# Fitting a minibinder to a TPM domain

The site on this TPM domain-containing protein mixes charged side chains with aromatic and aliphatic ones, across helices, strands and loops. That poses a chemical problem: a binder has to displace water from the surface while compensating any polar groups it buries.

The target sequence was: MNRLTRLFRHLWLDADDAQRAIGKDGLARLETKIGESEYAHTGQLCLCIEAGLPLRYLSRTLWRGEPIEEVLRDRAVTTFGKQRVWDTEDDNGVLIYLSLAEHHLEILADRGLSRHVPQADWQAIVDAAGSHLREGQIEEGLALALAGVHEHLARHFPAPAGSGNQKENRLPDRPILR

The starting minibinder, 73 residues long, was: MSEFQKKVIEILKEYSDFLASLEKNPEFLETVIDNAFQAKSLEKVERILEKLKAYYNSLKGDKDGLFIISSRF

Computed backbone of the complex, before any changes:
């Protein structure tokens, strides 16, 4: 992809395009799934859908020659930090990051969860989500990624029975659109 | 400045080499500092700094950080 084409893809896409790609009802269903999941486990599950990169990130690949994958990873890790996904008792926070402009899905898991989950299981999650995402079925793909991550969180970090799990840490139910 | 904030600064000084290494990514550096001052306890400050230092080392090939898996669709 040439520099001008990539520049215009990111400039043209915004949070309204991300919302249109999923739909208001689809976004509400995803938010509901995140909220329901978080009552079943002690971890944190965060979803971020980014239309185009801000210029401070995009310029790194356009003018400094950094691989786009490294820039996206930095953007995702920064999001992980800003949303405090790391801030869990058992190191079991997860971020699902989707870049619409770059057709790129990343799942970032803290080490408390990832030590229990084999690579093949992570690969199966991103493959299932990817098959729908390639067809423009954004909600369906993200729902599969959420369900796959949820299964591992609930299995390895189940919420205590009858505890009325206290959400003292900020757990964003609403997907981040930007 | 509160006693907690003073102790956060003392901890940050112990990580000065790591913080200096983030000069090329000022948004990430700002995130590190903001999370440190907004932490509930000094133990959480140290946890985030160790995690982010481990993340930085993971970009250099160290395996003791965040697990990341990517898919291009």
């Amino acid at each position: 992809m040439n520099r001008l084409t990539r520049l215009f893809r990111h400039l043209w896409l915004d949070a309204d395009d991300a919302q249109r790609a999923i739909g208001k009802d689809g976004l509400a269903r995803l938010e509901t799934k995140i909220g329901e999941s978080e009552y079943a486990h002690t971890g944190q599950l965060c979803l971020c859908i980014e239309a185009g990169l801000p210029l401070r990130y995009l310029s790194r690949t356009l003018w400094r020659g950094e691989p786009i994958e490294e820039v996206l990873r930095d953007r995702a890790v920064t999001t992980f930090g800003k949303q405090r996904v790391w801030d869990t008792e058992d190191d079991n926070g997860v971020l699902i990051y989707l870049s619409l402009a770059e057709h790129h899905l990343e799942i970032l898991a803290d080490r408390g969860l990832s030590r229990h989950v084999p690579q093949a299981d992570w690969q199966a999650i991103v493959d299932a989500a990817g098959s729908h995402l390639r067809e423009g079925q954004i909600e369906e793909g993200l729902a599969l990624a959420l369900a796959g991550v949820h299964e591992h969180l609930a299995r390895h970090f189940p919420a205590p029975a009858g505890s009325g799990n206290q959400k003292e840490n900020r757990l964003p139910d609403r997907p981040i659109l930007r | 400045m509160s006693e907690f904030q003073k102790k956060v600064i003392e901890i940050l000084k112990e990580y000065s080499d790591f913080l200096a290494s983030l000069e090329k990514n000022p948004e990430f550096l700002e995130t590190v500092i903001d999370n440190a001052f907004q932490a509930k306890s000094l133990e959480k400050v140290e946890r985030i700094l160790e995690k982010l230092k481990a993340y930085y080392n993971s970009l250099k090939g160290d395996k003791d950080g965040l697990f990341i898996i990517s898919s291009r669709f």

Nothing was measured at the bench; all structures and effects on binding were a model's predictions. At each step, a script edited the binder that stood as the running best.

## Step 1

Leucine 66 went to tyrosine in a loop, and serine 70 to phenylalanine in the binder's strand. The starting design could not be placed reliably on the target, so neither had assignable contacts. The model predicted impaired binding. The variant's placement was also uncertain, leaving no structural explanation.

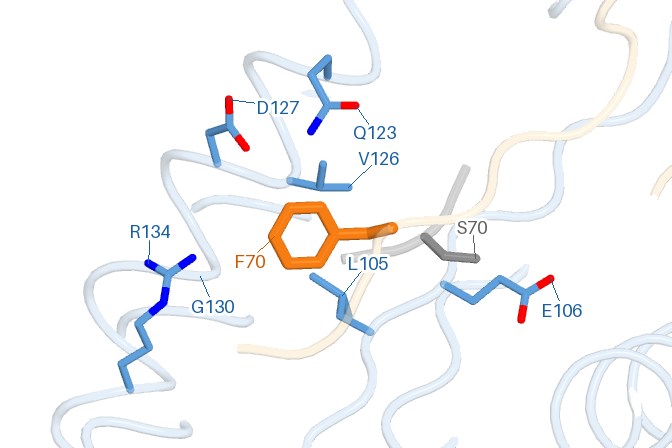
Serine 70 to phenylalanine near target Leu105, Glu106 and Val126, with the old side chain gray, the new one orange and target residues blue. Here and below, any dashes link polar atoms that lie close in one sampled model; a bond that most other predictions lack is treated as absent in the text.

## Step 2

Asparagine 35, in the second helix, went to tryptophan, and the terminal phenylalanine 73 to glutamate. Neither had defined partners. The computed effect on binding was unfavorable. Again no dependable complex emerged to interpret.

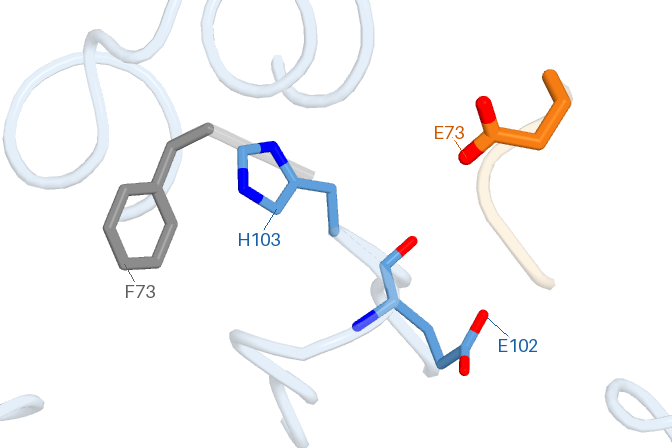
Phenylalanine 73 to glutamate near target Glu102 and His103, with the old binder superposed on the new pose.

## Step 3

Isoleucine 68, a strand residue without established contacts, went to proline. Carrying this edit, the design was predicted to be a weaker binder than the running best. Its position remained unresolved, though proline lacks an amide hydrogen and may have disturbed the strand.

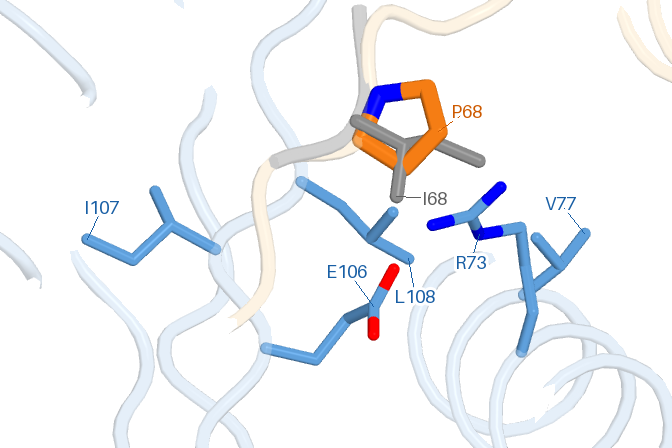
Isoleucine 68 to proline near target Arg73, Val77 and Leu108.

## Step 4

Still on the starting design, glutamine 38 in the second helix and serine 71 in the strand both went to arginine. With these edits, the complex was expected to form more readily, and both were carried forward.

The binder now had a defined position. Its Arg71 paired backbones with target Leu105, lay against Val126 and made a salt bridge with Asp127, despite the nearby positive charge of Arg134. Binder Arg38 merely approached another positive residue, target Arg84. Arg71 looked the likelier contributor, but the edits were never separated.

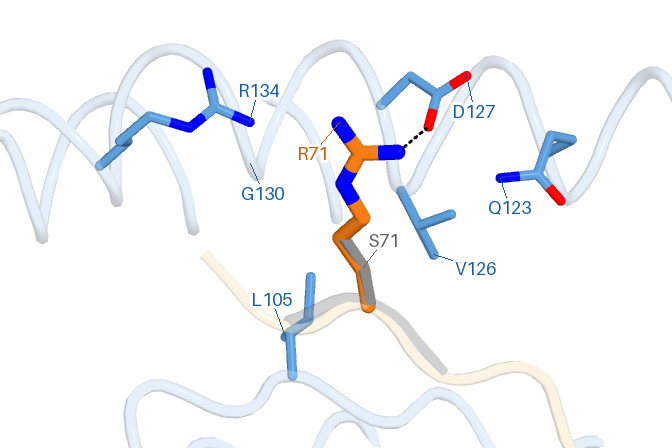
Serine 71 to arginine near target Leu105, Val126, Asp127 and Arg134.

## Step 5

Leucine 66 went to isoleucine and phenylalanine 73 to leucine. The former had rested on target Phe80, Leu108 and Ala109; the latter had nestled among target Leu98, His103, His104, Gly130, Leu133 and Arg134. The variant was modelled to engage far less tightly than the running best. It could no longer be placed reliably, perhaps because altered branching or the missing ring spoiled a close fit.

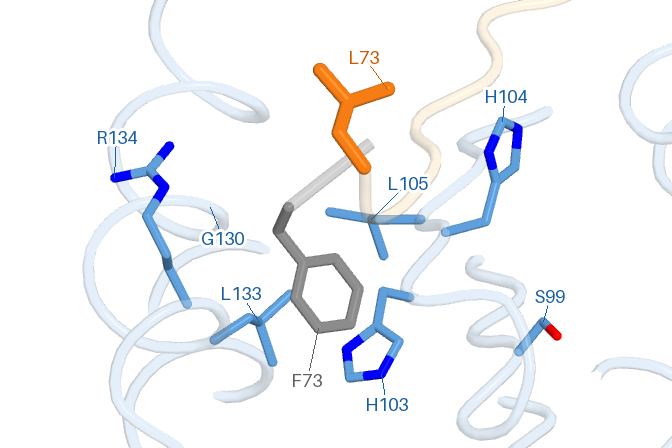
Phenylalanine 73 to leucine, superposed on the earlier pose, near target His103, His104, Leu133 and Arg134.

## Step 6

Tyrosine 55, in the third helix, went to isoleucine. It had touched target Phe80, Trp86 and Asp110, hydrogen bonding to the aspartate. The model predicted greatly improved binding, and this became the running best.

Ile55 kept both aromatic partners and gave up the aspartate. Elsewhere, binder Ser70 gained a hydrogen bond to target Arg73 and binder Leu66 reached target Asp110, while some helical contacts lapsed. A smaller nonpolar side chain probably seated better against the rings, outweighing the lost hydrogen bond.

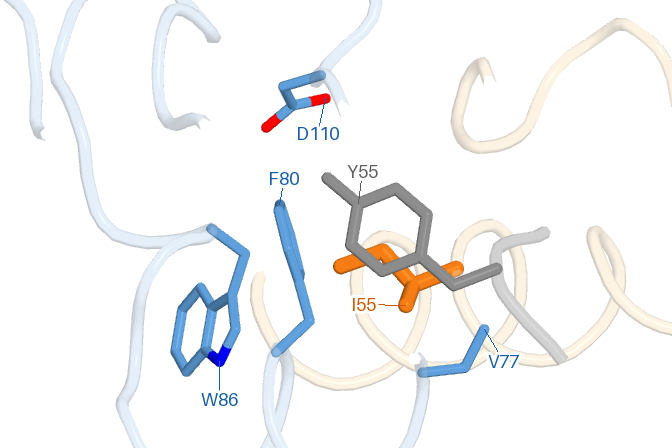
Tyrosine 55 to isoleucine near target Val77, Phe80, Trp86 and Asp110.

## Step 7

Lysine 24 went to aspartate and serine 70 to lysine. The loop lysine had grazed target Arg60, while the serine had hydrogen bonded to target Arg73 and Glu106. The predicted effect on binding was strongly unfavorable. The binder sat differently, with neither new residue holding a lasting contact. Lysine beside target Arg73 may have been repelled, although the charge reversal at binder position 24 could also have mattered.

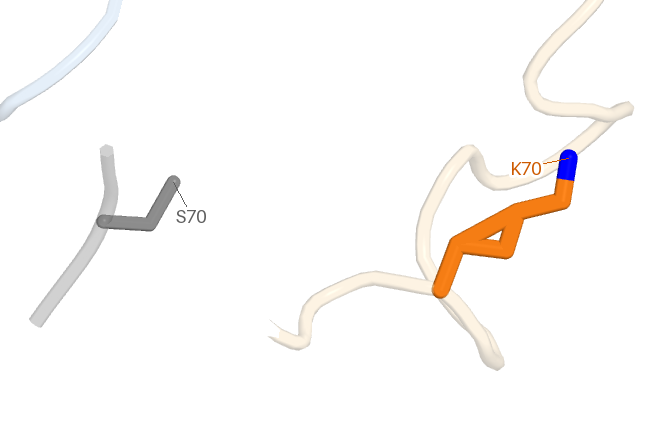
Serine 70 to lysine, with the old binder superposed on the new pose and no target residue near enough to draw.

## Step 8

Leucine 52, in the third helix, went to threonine, and loop aspartate 64 to asparagine. The leucine had leaned on target Trp86, and the aspartate's backbone had hydrogen bonded to target Arg111. So edited, the design was predicted to be a much weaker binder. Both replacements only brushed those partners, and a new salt bridge from binder Lys44 to target Asp87 apparently could not compensate. Lost hydrophobic cover and lost negative charge were both plausible causes.

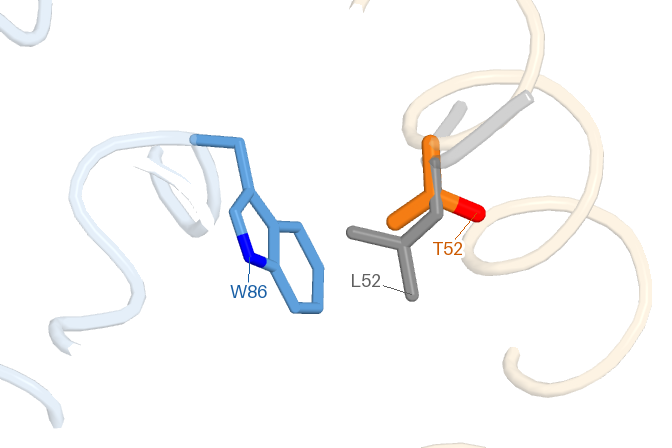
Leucine 52 to threonine beside target Trp86.

## Step 9

Isoleucine 68, which now lay against target Arg73 and Leu108, went to valine. The complex was expected to form far less readily. Valine kept the same partners, so the contacts did not explain the size of the drop; one carbon fewer may have left the packing loose.

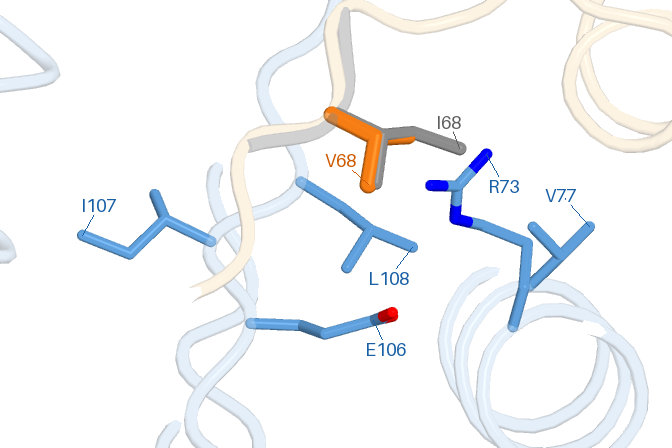
Isoleucine 68 to valine near target Arg73, Val77 and Leu108.

## Step 10

Leucine 66, seated against target Phe80, Leu108 and Asp110, went to lysine. The binder bearing this edit was computed to engage far less tightly and had no dependable placement. Even with an aspartate nearby, burying a charge against the two hydrophobic residues was probably too costly.

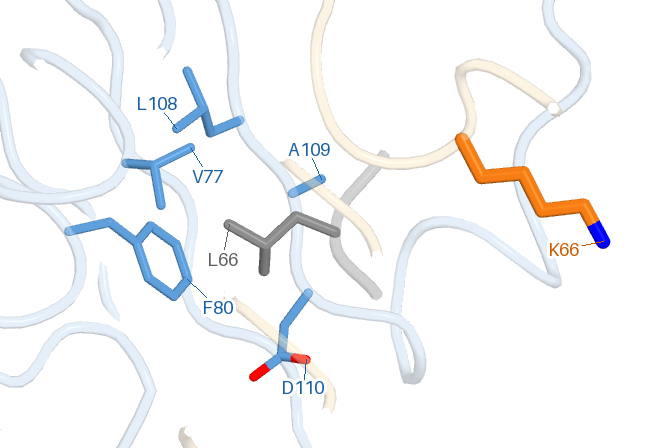
Leucine 66 to lysine, superposed on the earlier pose, near target Phe80, Leu108 and Asp110.

## Step 11

Asparagine 35 went to isoleucine and isoleucine 69 to tyrosine. The asparagine had hydrogen bonded to target Arg84 and touched Trp86. The strand isoleucine had paired backbones with target Ile107 and contacted Trp122, Gln123 and Val126. The model's output was impaired binding.

Ile35 kept its neighbors but lost the hydrogen bond, while Tyr69 retained the old contacts and added target Gln119. Binder Lys51 also lost its salt bridge to target Asp110. The polar losses may have outweighed the extra packing.

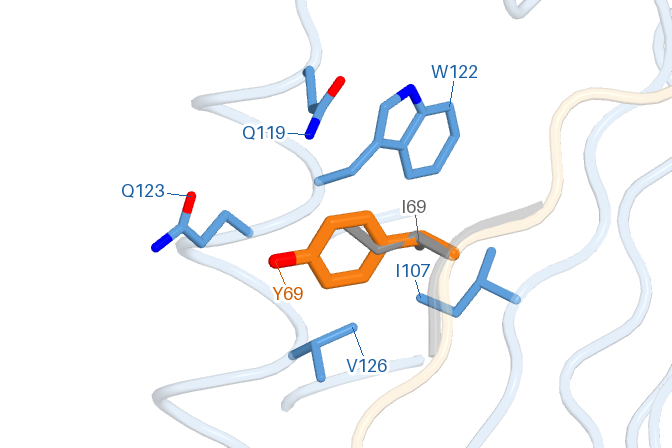
Isoleucine 69 to tyrosine near target Ile107, Gln119, Trp122 and Val126.

## Step 12

Glutamate 27 and phenylalanine 67 both went to methionine. From the second helix, the glutamate had made salt bridges with target Arg56, Arg75 and Lys82 and a hydrogen bond to Tyr57. The strand phenylalanine had rested on target Ser114 and Trp122. The computed effect on binding was highly unfavorable.

Met27 kept only packing against target Arg56 and Tyr57, whereas Met67 preserved its neighbors and its backbone bond to target Ala109. Removing the counterion from the basic cluster seemed the likelier cause, though it was not isolated.

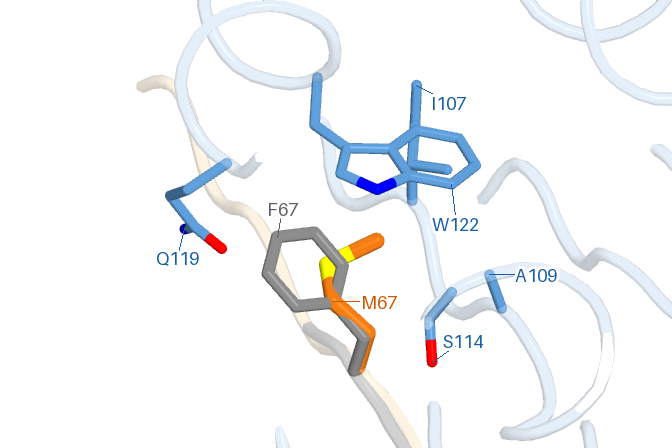
Phenylalanine 67 to methionine near target Ala109, Ser114 and Trp122.

## Step 13

Leucine 66 went to aspartate, at its contact with target Phe80, Leu108 and Asp110. This design was predicted to be a far weaker binder than the running best. It adopted another orientation, in which Asp66 had no stable partner. A carboxylate was presumably ill suited to both the hydrophobic surface and the target's own aspartate.

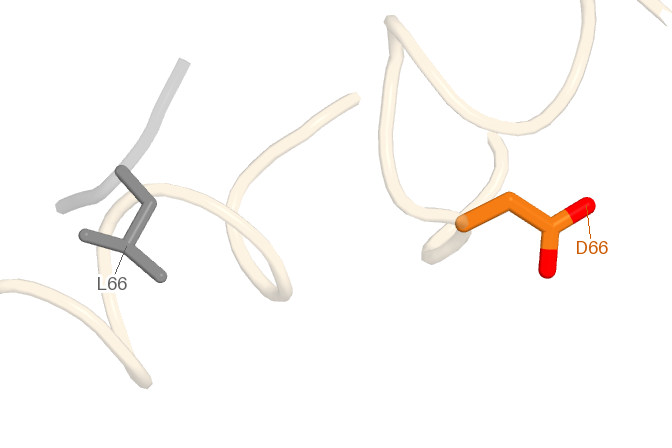
Leucine 66 to aspartate, with the old binder superposed on the new pose and no target residue within drawing range.

## Step 14

Tyrosine 56 went to histidine and leucine 66 to valine. The tyrosine, in the third helix, had skimmed target Asp74 and Val77; the leucine had spanned target Phe80, Leu108 and Asp110. The complex was expected to form much less readily. His56 held no persistent contact, and Val66 reached only target Phe80. Valine was plausibly too short, though the histidine may have contributed.

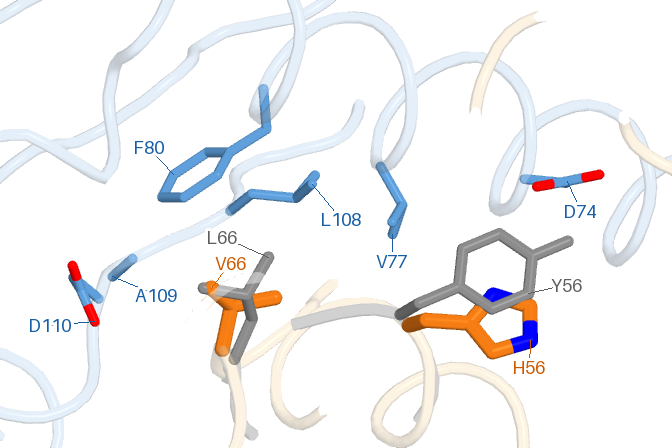
Leucine 66 to valine and tyrosine 56 to histidine near target Asp74, Val77, Phe80 and Leu108.

## Step 15

Serine 70 went to aspartate and phenylalanine 73 to tryptophan. The serine had hydrogen bonded to target Arg73 and Glu106, and the phenylalanine had sat among target Leu98, His103, His104, Leu133 and Arg134. The variant was modelled to engage far less tightly, with no trustworthy placement. Repulsion from target Glu106 or crowding by the larger ring could have been responsible.

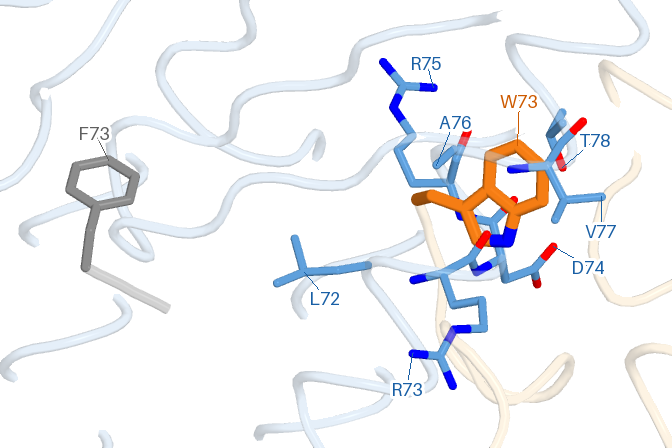
Phenylalanine 73 to tryptophan, superposed on the earlier pose, with target Leu72 through Thr78 drawn.

## Step 16

Threonine 31, in the second helix, went to valine, and strand arginine 72 to lysine. The threonine had touched target Gly81, while the arginine had only grazed target Glu102, His103, His104 and Arg134. The model predicted improved binding, and both edits were kept.

Val31 covered target Gly81 and Lys82, and Lys72 stayed peripheral, now clear of target Arg134. Binder Asp64 gained a salt bridge with target Arg111, though binder Ser70 lost its bond to target Arg73. Better nonpolar packing or reduced repulsion might explain the gain.

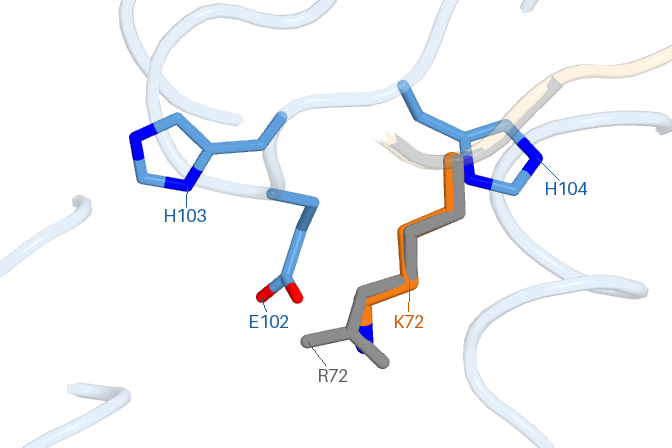
Arginine 72 to lysine near target Glu102, His103 and His104.

## Step 17

Phenylalanine 28, in the second helix, went to lysine, and phenylalanine 73 to leucine. The first had lain on target Thr78, the second in the pocket around target His103 and Leu133. The predicted effect on binding was strongly unfavorable, and the complex became ill defined. This echoed step 5, suggesting that the terminal ring mattered, although a new lysine near the target's basic cluster was also suspect.

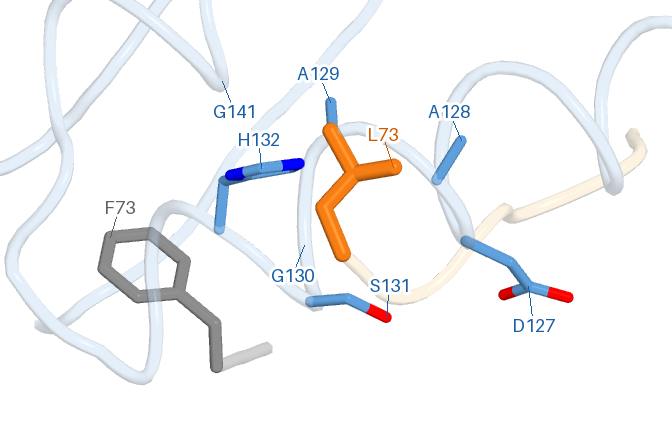
Phenylalanine 73 to leucine, superposed on the earlier pose, near target Asp127, Gly130 and His132.

## Step 18

Asparagine 25 went to valine and isoleucine 69 to lysine. The loop asparagine had hydrogen bonded to target Tyr57, Asp74 and Thr78; the isoleucine had covered target Trp122, Gln123 and Val126. Carrying both edits, the design was predicted to be a much weaker binder.

Val25 lost those hydrogen bonds, while Lys69 kept the old contacts and added a hydrogen bond to target Gln123. Binder Asp64 also lost its salt bridge. The broken polar network was a likely cost, perhaps compounded by partly burying the lysine.

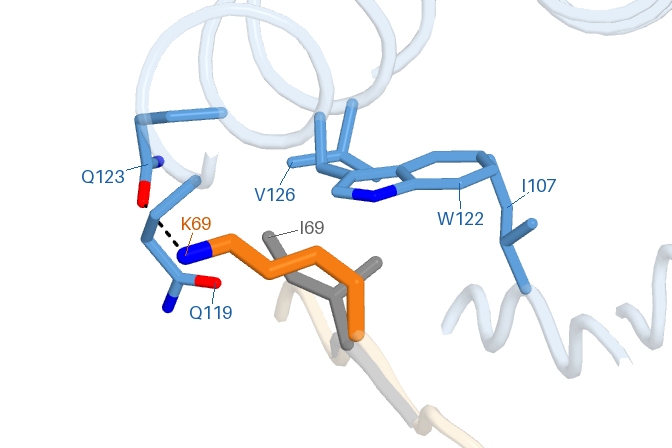
Isoleucine 69 to lysine near target Ile107, Trp122, Gln123 and Val126.

## The overall best design

The design from step 16 finished best, with a confidently modelled interface and far better predicted binding than the start. It carried threonine 31 to valine, glutamine 38 to arginine, tyrosine 55 to isoleucine, serine 71 to arginine and arginine 72 to lysine.

Its sequence was: MSEFQKKVIEILKEYSDFLASLEKNPEFLEVVIDNAFRAKSLEKVERILEKLKAIYNSLKGDKDGLFIISRKF

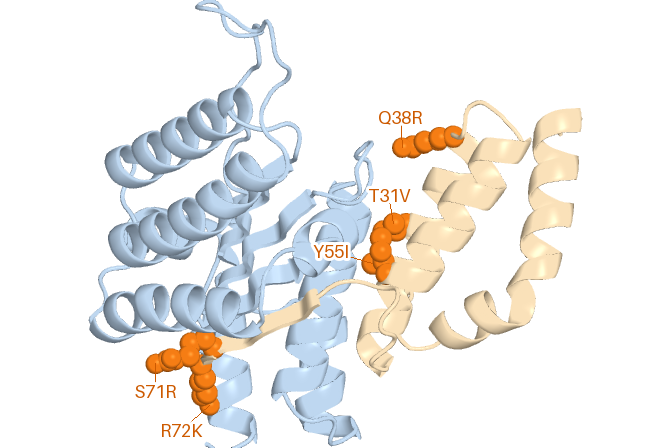
The final complex, with the target pale blue, the binder pale orange and side chains that differ from the start as orange spheres.

## What this target wants

The predictions favored a binder strand and terminus whose residues 67, 69, 71 and 73 paired backbones with target Ala109, Ile107, Leu105 and His103. The preferred side chains were hydrophobic Phe67 and Ile69 by target Trp122, a small polar Ser70 by target Glu106, Arg71 opposite target Asp127, and Phe73 in the terminal pocket.

Single edits gave the clearest evidence, favoring aliphatic residues of particular size in the binder: isoleucine at 55 against target Phe80 and Trp86, leucine at 66 against target Phe80 and Leu108, and isoleucine at 68 against target Arg73 and Leu108. Paired edits less firmly supported nonpolar Val31 and Leu52, hydrogen bonding from Asn25, and acidic Glu27 and Asp64 facing the target's basic residues.

The predictions argued against charge at binder position 66, valine or proline at 68, and tyrosine at 55. More tentatively, they disfavored charge at 70, replacing the phenyl ring at 73, and trading well-matched polar residues for hydrophobic ones.